# Editing a minibinder against a BrnT family toxin

The target is a bacterial BrnT family toxin.

Target sequence: MKIEYDSDKNKWNIDNRNLSFEQAADLDWSTAQIIEDVRKDYPETRFVATIYLHKRLHILCFTPVHGGIRVISFRKANSREVKRYEQATIDR

Starting binder sequence: QRLSASLRRAFRIAYRNGAPEEIKRAFRRQVIEEIRRRLGDNADPEELEKLSDEEFDELLDRLQ

The two are predicted to dock like this:
Amino acid sequence: MKIEYDSDKNKWNIDNRNLSFEQAADLDWSTAQIIEDVRKDYPETRFVATIYLHKRLHILCFTPVHGGIRVISFRKANSREVKRYEQATIDR
Amino acid sequence: QRLSASLRRAFRIAYRNGAPEEIKRAFRRQVIEEIRRRLGDNADPEELEKLSDEEFDELLDRLQ
């Protein structure tokens, strides 16, 4: 799939988190738990996925686009987010 | 019974924007989970997963 993003944001993420937005192409969407991001009145609808990249849970903020996604932010999940994800999986 | 407007909108955005199948399926899964939580044993997730994207979109209109 296509991975679109702001190049300066991707550079920041590589430099500060050692995580390229291009790695979002390897996300396991069958593991995704998705909510709408309503933290602000964004000009486009944004979503937050809690999702596995390989063996590690991550938080992806994104918008669907034709043929792929636009990545807004991408990071590892913290321990509280992992616990929330695991509880939601059990409740399924 | 009504579904969350957020999740219905999420699937429709992915469907109508022509998002990849794996992403549309991820959004459908979230909507199906909400249907299960709200309808309980009256919802069959296996049947809902088998619908085409168009059939699923039409179902969401009926469940408003």
């Amino acid at each position: 799939m296509k991975i679109e993003y702001d190049s300066d944001k991707n550079k920041w993420n590589i430099d500060n988190r050692n995580l390229s937005f291009e790695q979002a192409a390897d996300l396991d969407w069958s593991t995704a738990q998705i909510i709408e991001d309503v933290r602000k009145d964004y000009p486009e609808t944004r979503f937050v996925a809690t999702i596995y990249l390989h063996k590690r849970l991550h938080i992806l903020c994104f918008t669907p686009v034709h043929g792929g996604i636009r990545v807004i932010s991408f990071r590892k999940a913290n321990s509280r987010e992992v616990k929330r994800y695991e509880q939601a999986t059990i409740d399924r | 019974q009504r579904l969350s407007a957020s999740l219905r909108r999420a699937f429709r955005i992915a469907y109508r924007n022509g998002a990849p199948e794996e992403i549309k399926r991820a959004f459908r899964r979230q909507v199906i989970e909400e249907i299960r939580r709200r309808l309980g044993d009256n919802a069959d997730p296996e049947e809902l997963e088998k619908l085409s994207d168009e059939e699923f979109d039409e179902l969401l209109d009926r469940l408003q």

All structures and binding outcomes here are computed predictions, not measurements.

## 1. A26F and Q30S

What do A26F and Q30S, both in helix 2, do to the starting binder?

Predicted binding is greatly reduced, and no reliable complex emerges. Binder Ala26 originally rests against target Trp29, and Gln30 against target Gln33 and Ile34. Phenylalanine may crowd the tryptophan, or serine may fall short of its partners. The starting design remains the baseline.

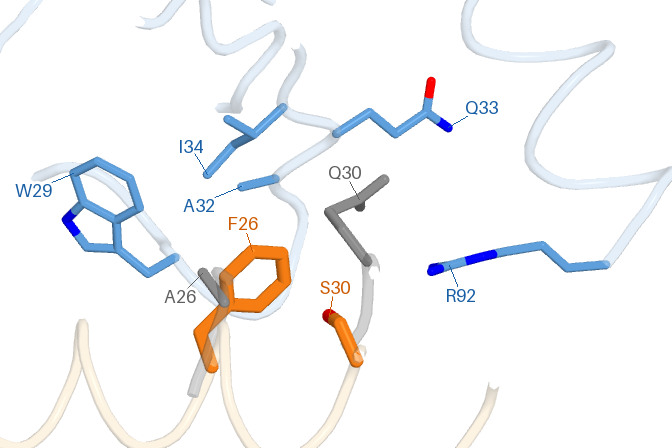
A26F and Q30S near target Trp29, Gln33 and Ile34, with old side chains gray, new ones orange and target residues blue. Throughout, dashed lines are the polar contacts of just the one model drawn; a bond that most other predictions lack is treated as absent in the text.

## 2. S6E

How does S6E fare in helix 1?

It is predicted to be neutral and is not kept. Binder Ser6 hydrogen-bonds to target Glu36, whereas Glu6 only touches it, so that bond appears dispensable.

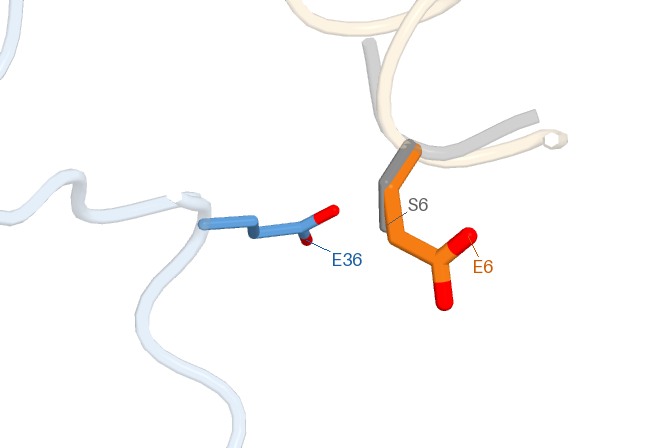
S6E beside target Glu36.

## 3. I23R

What follows from I23R in helix 2?

Computed binding drops sharply, so the baseline stands. Binder Ile23 lies against target Met1 and Trp29, while the variant cannot be placed with confidence. A long, charged side chain probably suits this hydrophobic patch poorly.

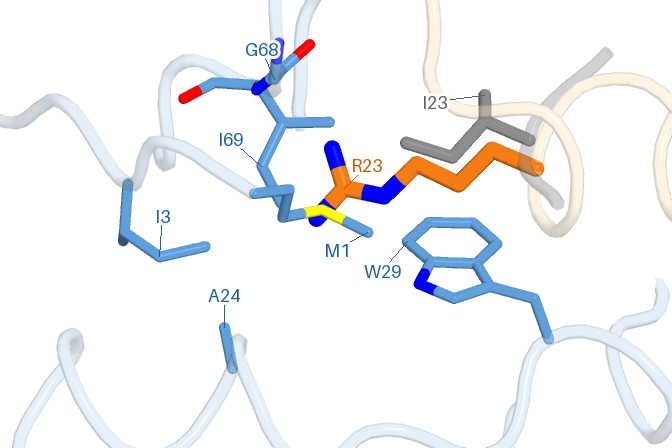
I23R laid onto the earlier design's pose, near target Met1 and Trp29.

## 4. N17S

What happens with N17S, in the loop after helix 1?

Predicted binding is improved, making this variant the baseline. Binder Asn17 only grazes target His66, but Ser17 forms a backbone-to-backbone hydrogen bond with it and touches target Val65. The smaller residue may let the loop settle closer. Elsewhere, binder Ile13 gains contact with target Phe47, and binder Phe27 leaves target Pro64.

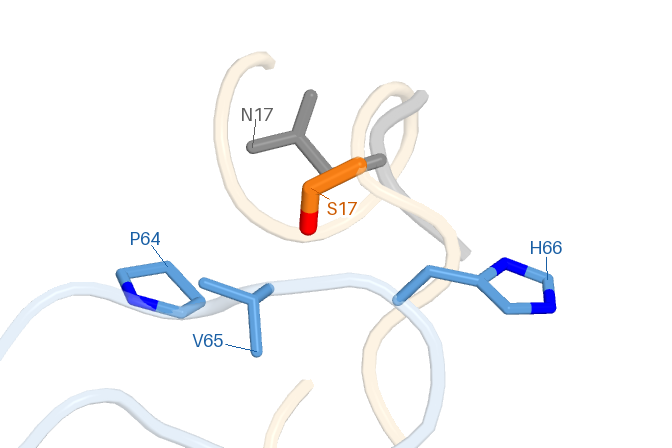
N17S beside target Pro64, Val65 and His66.

## 5. P20A

How does the same loop respond to P20A?

The modelled interface deteriorates, and the edit is dropped. Binder Pro20 fits against target Met1, Gly67 and Gly68, while alanine reaches only Met1. The proline ring probably covers the glycines while stiffening its own loop.

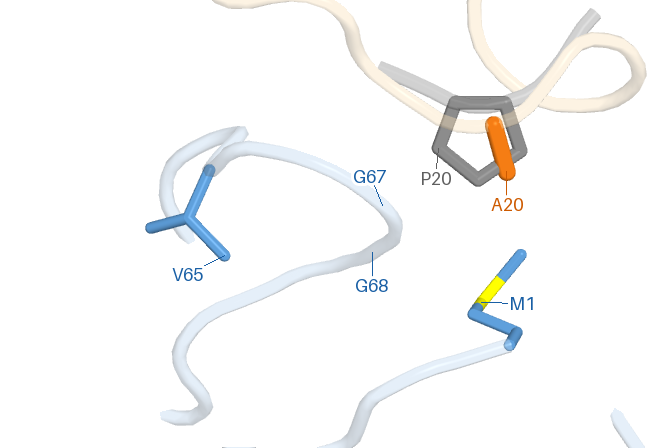
P20A near target Met1, Gly67 and Gly68.

## 6. R28K and R29A

What is the effect of R28K with R29A in helix 2?

Predicted binding is essentially unchanged, and neither edit is kept. Position 28 makes no lasting target contact with either side chain. Binder Arg29 touches target Ser30 and hydrogen-bonds to the backbone of target Trp29 and Ser30. Alanine gives this up at little apparent cost.

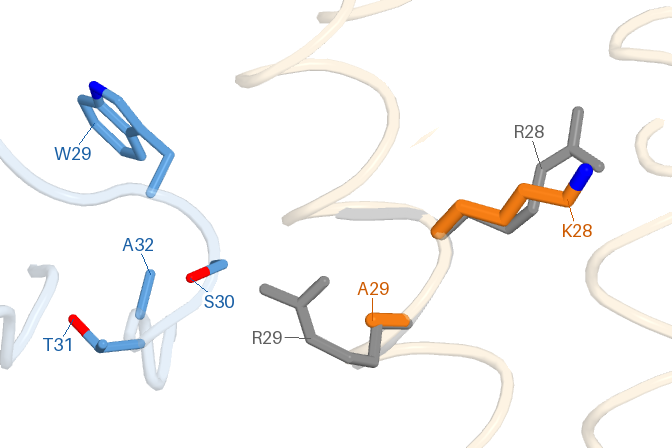
R28K and R29A with target Trp29 and Ser30.

## 7. S17Q and R29S

What comes of pairing S17Q in the loop with R29S in helix 2?

The pair is predicted to be strongly deleterious and is discarded. Binder Gln17 loses target Val65 and the backbone-to-backbone bond, though its backbone still bonds to target His66. Binder Ser29 loses the arginine's contacts. Since variant 6 tolerates that loss, glutamine is the likelier cause, but neither edit is tested alone.

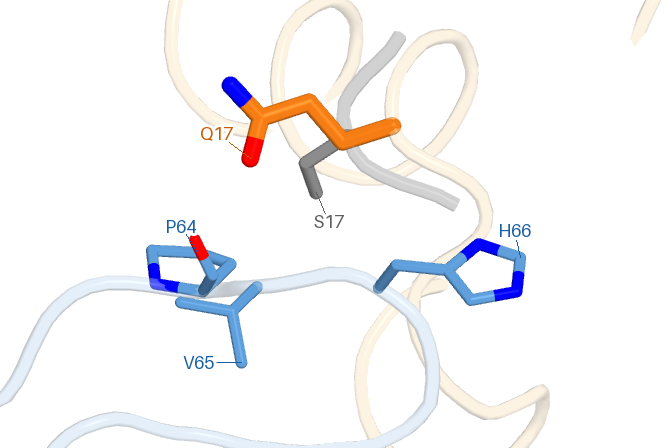
S17Q beside target Val65 and His66.

## 8. P20K

What does the loop edit P20K do?

Computed binding goes down, so proline stays. Like alanine, Lys20 touches target Met1 but misses Gly67 and Gly68, suggesting that length cannot replace the ring's shape. Among other shifts, binder Ile13 loses target Thr45 and Phe47, and binder Ser17 loses target Val65.

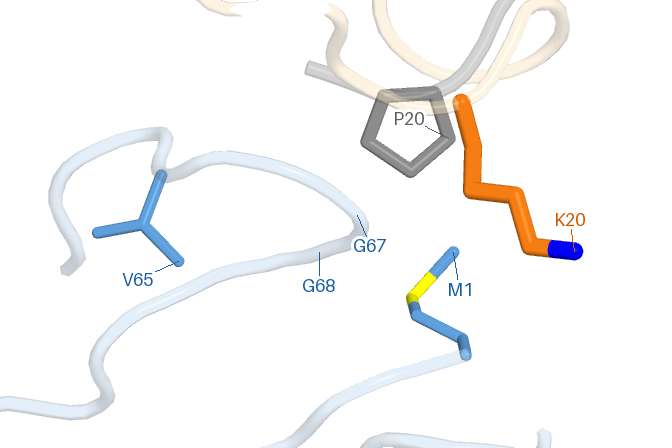
P20K near target Met1, Gly67 and Gly68.

## 9. E33W

How does E33W in helix 2 compare with the baseline?

Computed binding holds about level, and the baseline is retained. Binder Trp33 still lies against target Arg92 but cannot form the glutamate's salt bridge. Either the bridge adds little, or new contacts, such as a hydrogen bond from binder Gln30 to that arginine, compensate.

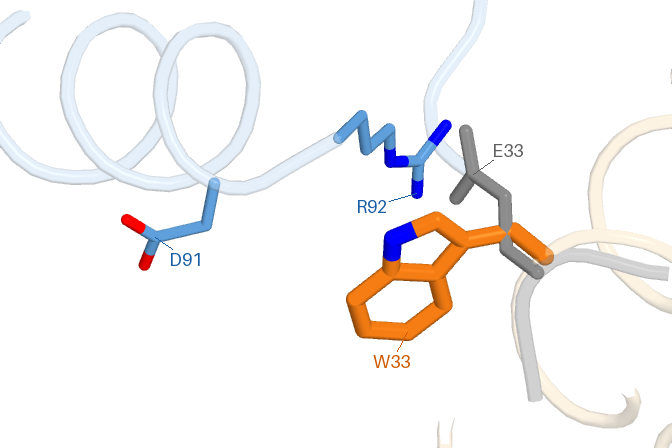
E33W beside target Asp91 and Arg92.

## 10. S17H

Where does the loop edit S17H lead?

Predicted binding is reduced, so serine stays. Like glutamine, binder His17 bonds to target His66 but loses both the backbone-to-backbone pairing and target Val65. Binder Ile13 also leaves target Phe47. The extra bulk plausibly undoes the fit gained in variant 4.

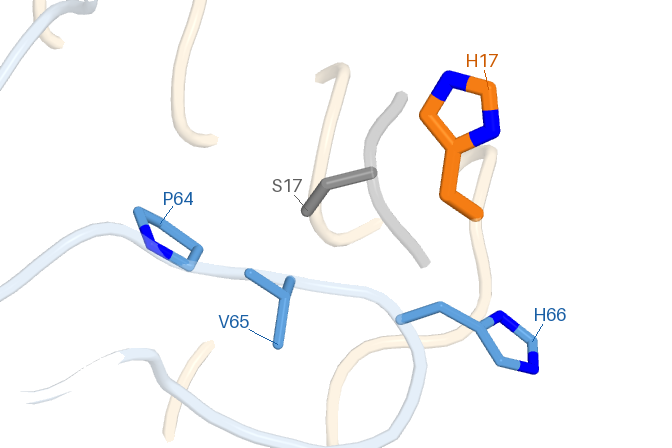
S17H beside target Val65 and His66.

## 11. R29A and E33P

What happens when helix 2 carries R29A and E33P?

The combination is predicted to be neutral and is not adopted. Neither new residue holds a target contact, and proline usually strains a helix, so these positions seem to contribute little. Gains elsewhere, including a hydrogen bond from binder Gln30 to the backbone of target Ala32, may offset the losses.

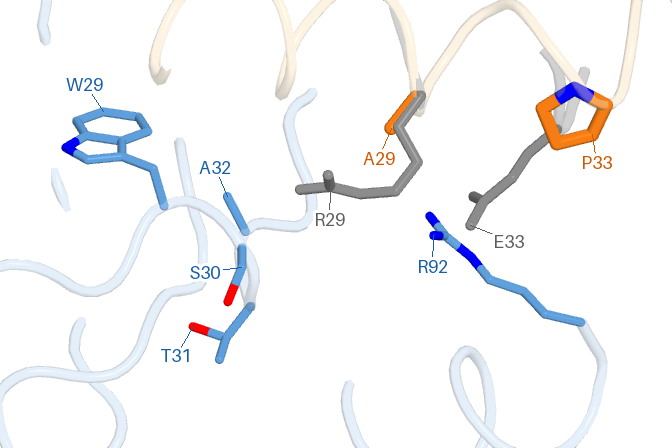
R29A and E33P with target Trp29, Ser30 and Arg92.

## 12. S17L and P20S

How does the loop take S17L together with P20S?

Computed binding falls, and both edits are dropped. Binder Leu17 touches target Pro64 and Val65 but loses the backbone-to-backbone bond with target His66. Binder Ser20 misses both target glycines, as the other proline replacements do. Either edit could be responsible.

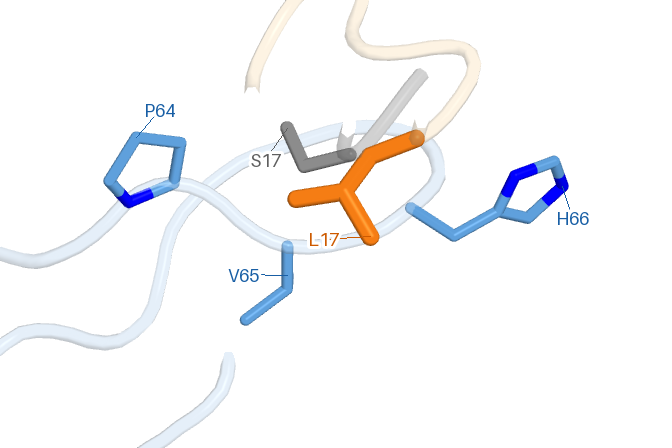
S17L beside target Pro64, Val65 and His66.

## 13. I13V and S17N

What results from I13V in helix 1 plus the loop reversion S17N?

The modelled interface deteriorates, leaving the baseline in place. Binder position 13 trades target Thr45 and Phe47 for Pro64. Binder Asn17 loses target Val65, although it bonds to the backbones of target Pro64 and His66. Variant 4 suggests that asparagine carries a cost, while valine's share is unknown.

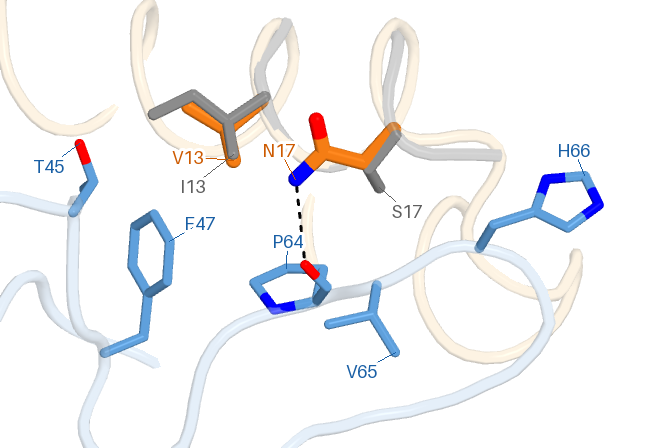
I13V and S17N near target Thr45, Phe47, Pro64 and His66.

## 14. A10M and I23V

What do A10M in helix 1 and I23V in helix 2 do together?

Predicted binding is greatly improved, and this variant becomes the baseline. Binder Met10 keeps alanine's contact with target Phe47 and also reaches target Ile34, while Val23 still touches target Met1 and Trp29. Methionine may fill spare hydrophobic space, but the two edits' contributions cannot be separated.

Elsewhere, binder Arg9 gains target Thr45 as Ile13 loses it, and binder Phe27 regains target Pro64. Binder Ser17 gives up its contact with target Val65 and its backbone pairing with His66, so these appear unnecessary here.

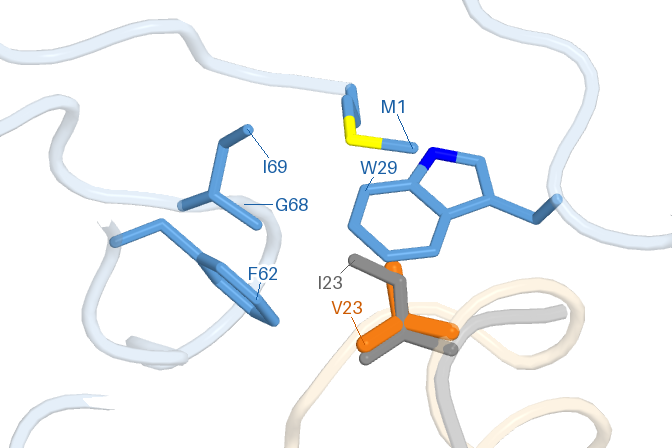
I23V near target Met1, Trp29 and Phe62.

## 15. A43V

What is the effect of A43V, in a later binder loop?

Predicted binding is about the same, and the edit is not kept. Neither alanine nor valine steadily touches the target there, which probably explains the indifference.

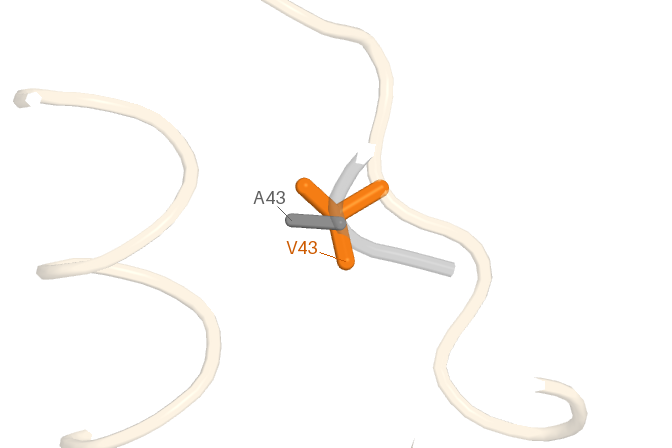
A43V, with no target residue close enough to be drawn.

## 16. V23W

How does V23W fare in helix 2?

Computed binding goes down steeply, so valine stays. Binder Val23 nestles against target Met1 and Trp29, whereas the variant yields no dependable bound arrangement. Tryptophan is hydrophobic but probably too large, and size may also help explain the arginine result.

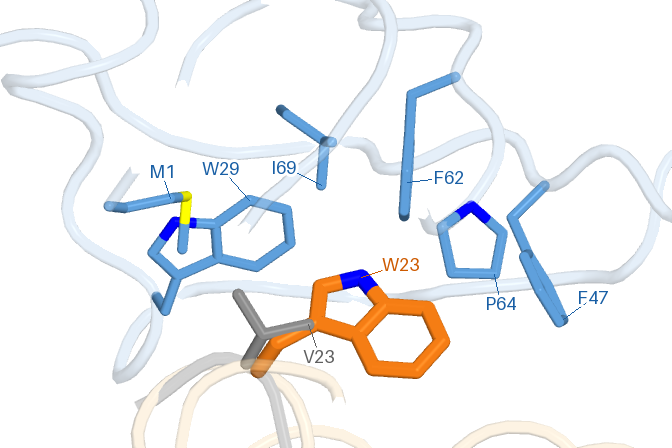
V23W near target Met1, Trp29 and Phe62.

## What this target wants from a binder

The best design is variant 14, which carries A10M, N17S and I23V and has far better predicted binding than the start.

Final sequence: QRLSASLRRMFRIAYRSGAPEEVKRAFRRQVIEEIRRRLGDNADPEELEKLSDEEFDELLDRLQ

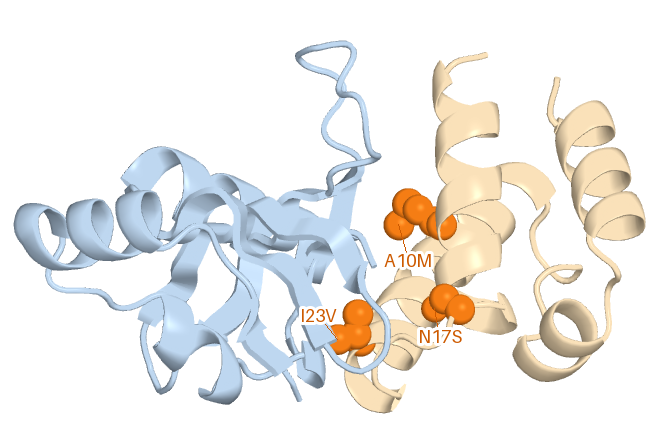
The final complex, with the target pale blue, the binder pale orange and side chains that differ from the start as orange spheres.

The predictions favor a closely fitted hydrophobic core. Binder Met10, Ile13 and Phe27 together cover target Ile34, Phe47, Phe62 and Pro64, although Phe27 is never edited. Against target Met1 and Trp29, they favor a compact, branched residue at binder position 23, either isoleucine or, alongside Met10, valine. In the binder loop, they favor a small serine at 17 and proline at 20, which lies against target Gly67 and Gly68.

The polar contacts of binder Ser6, Arg29 and Glu33 appear more replaceable. The predictions argue against arginine or tryptophan at 23, larger residues at 17, replacing Pro20, and combining A26F with Q30S.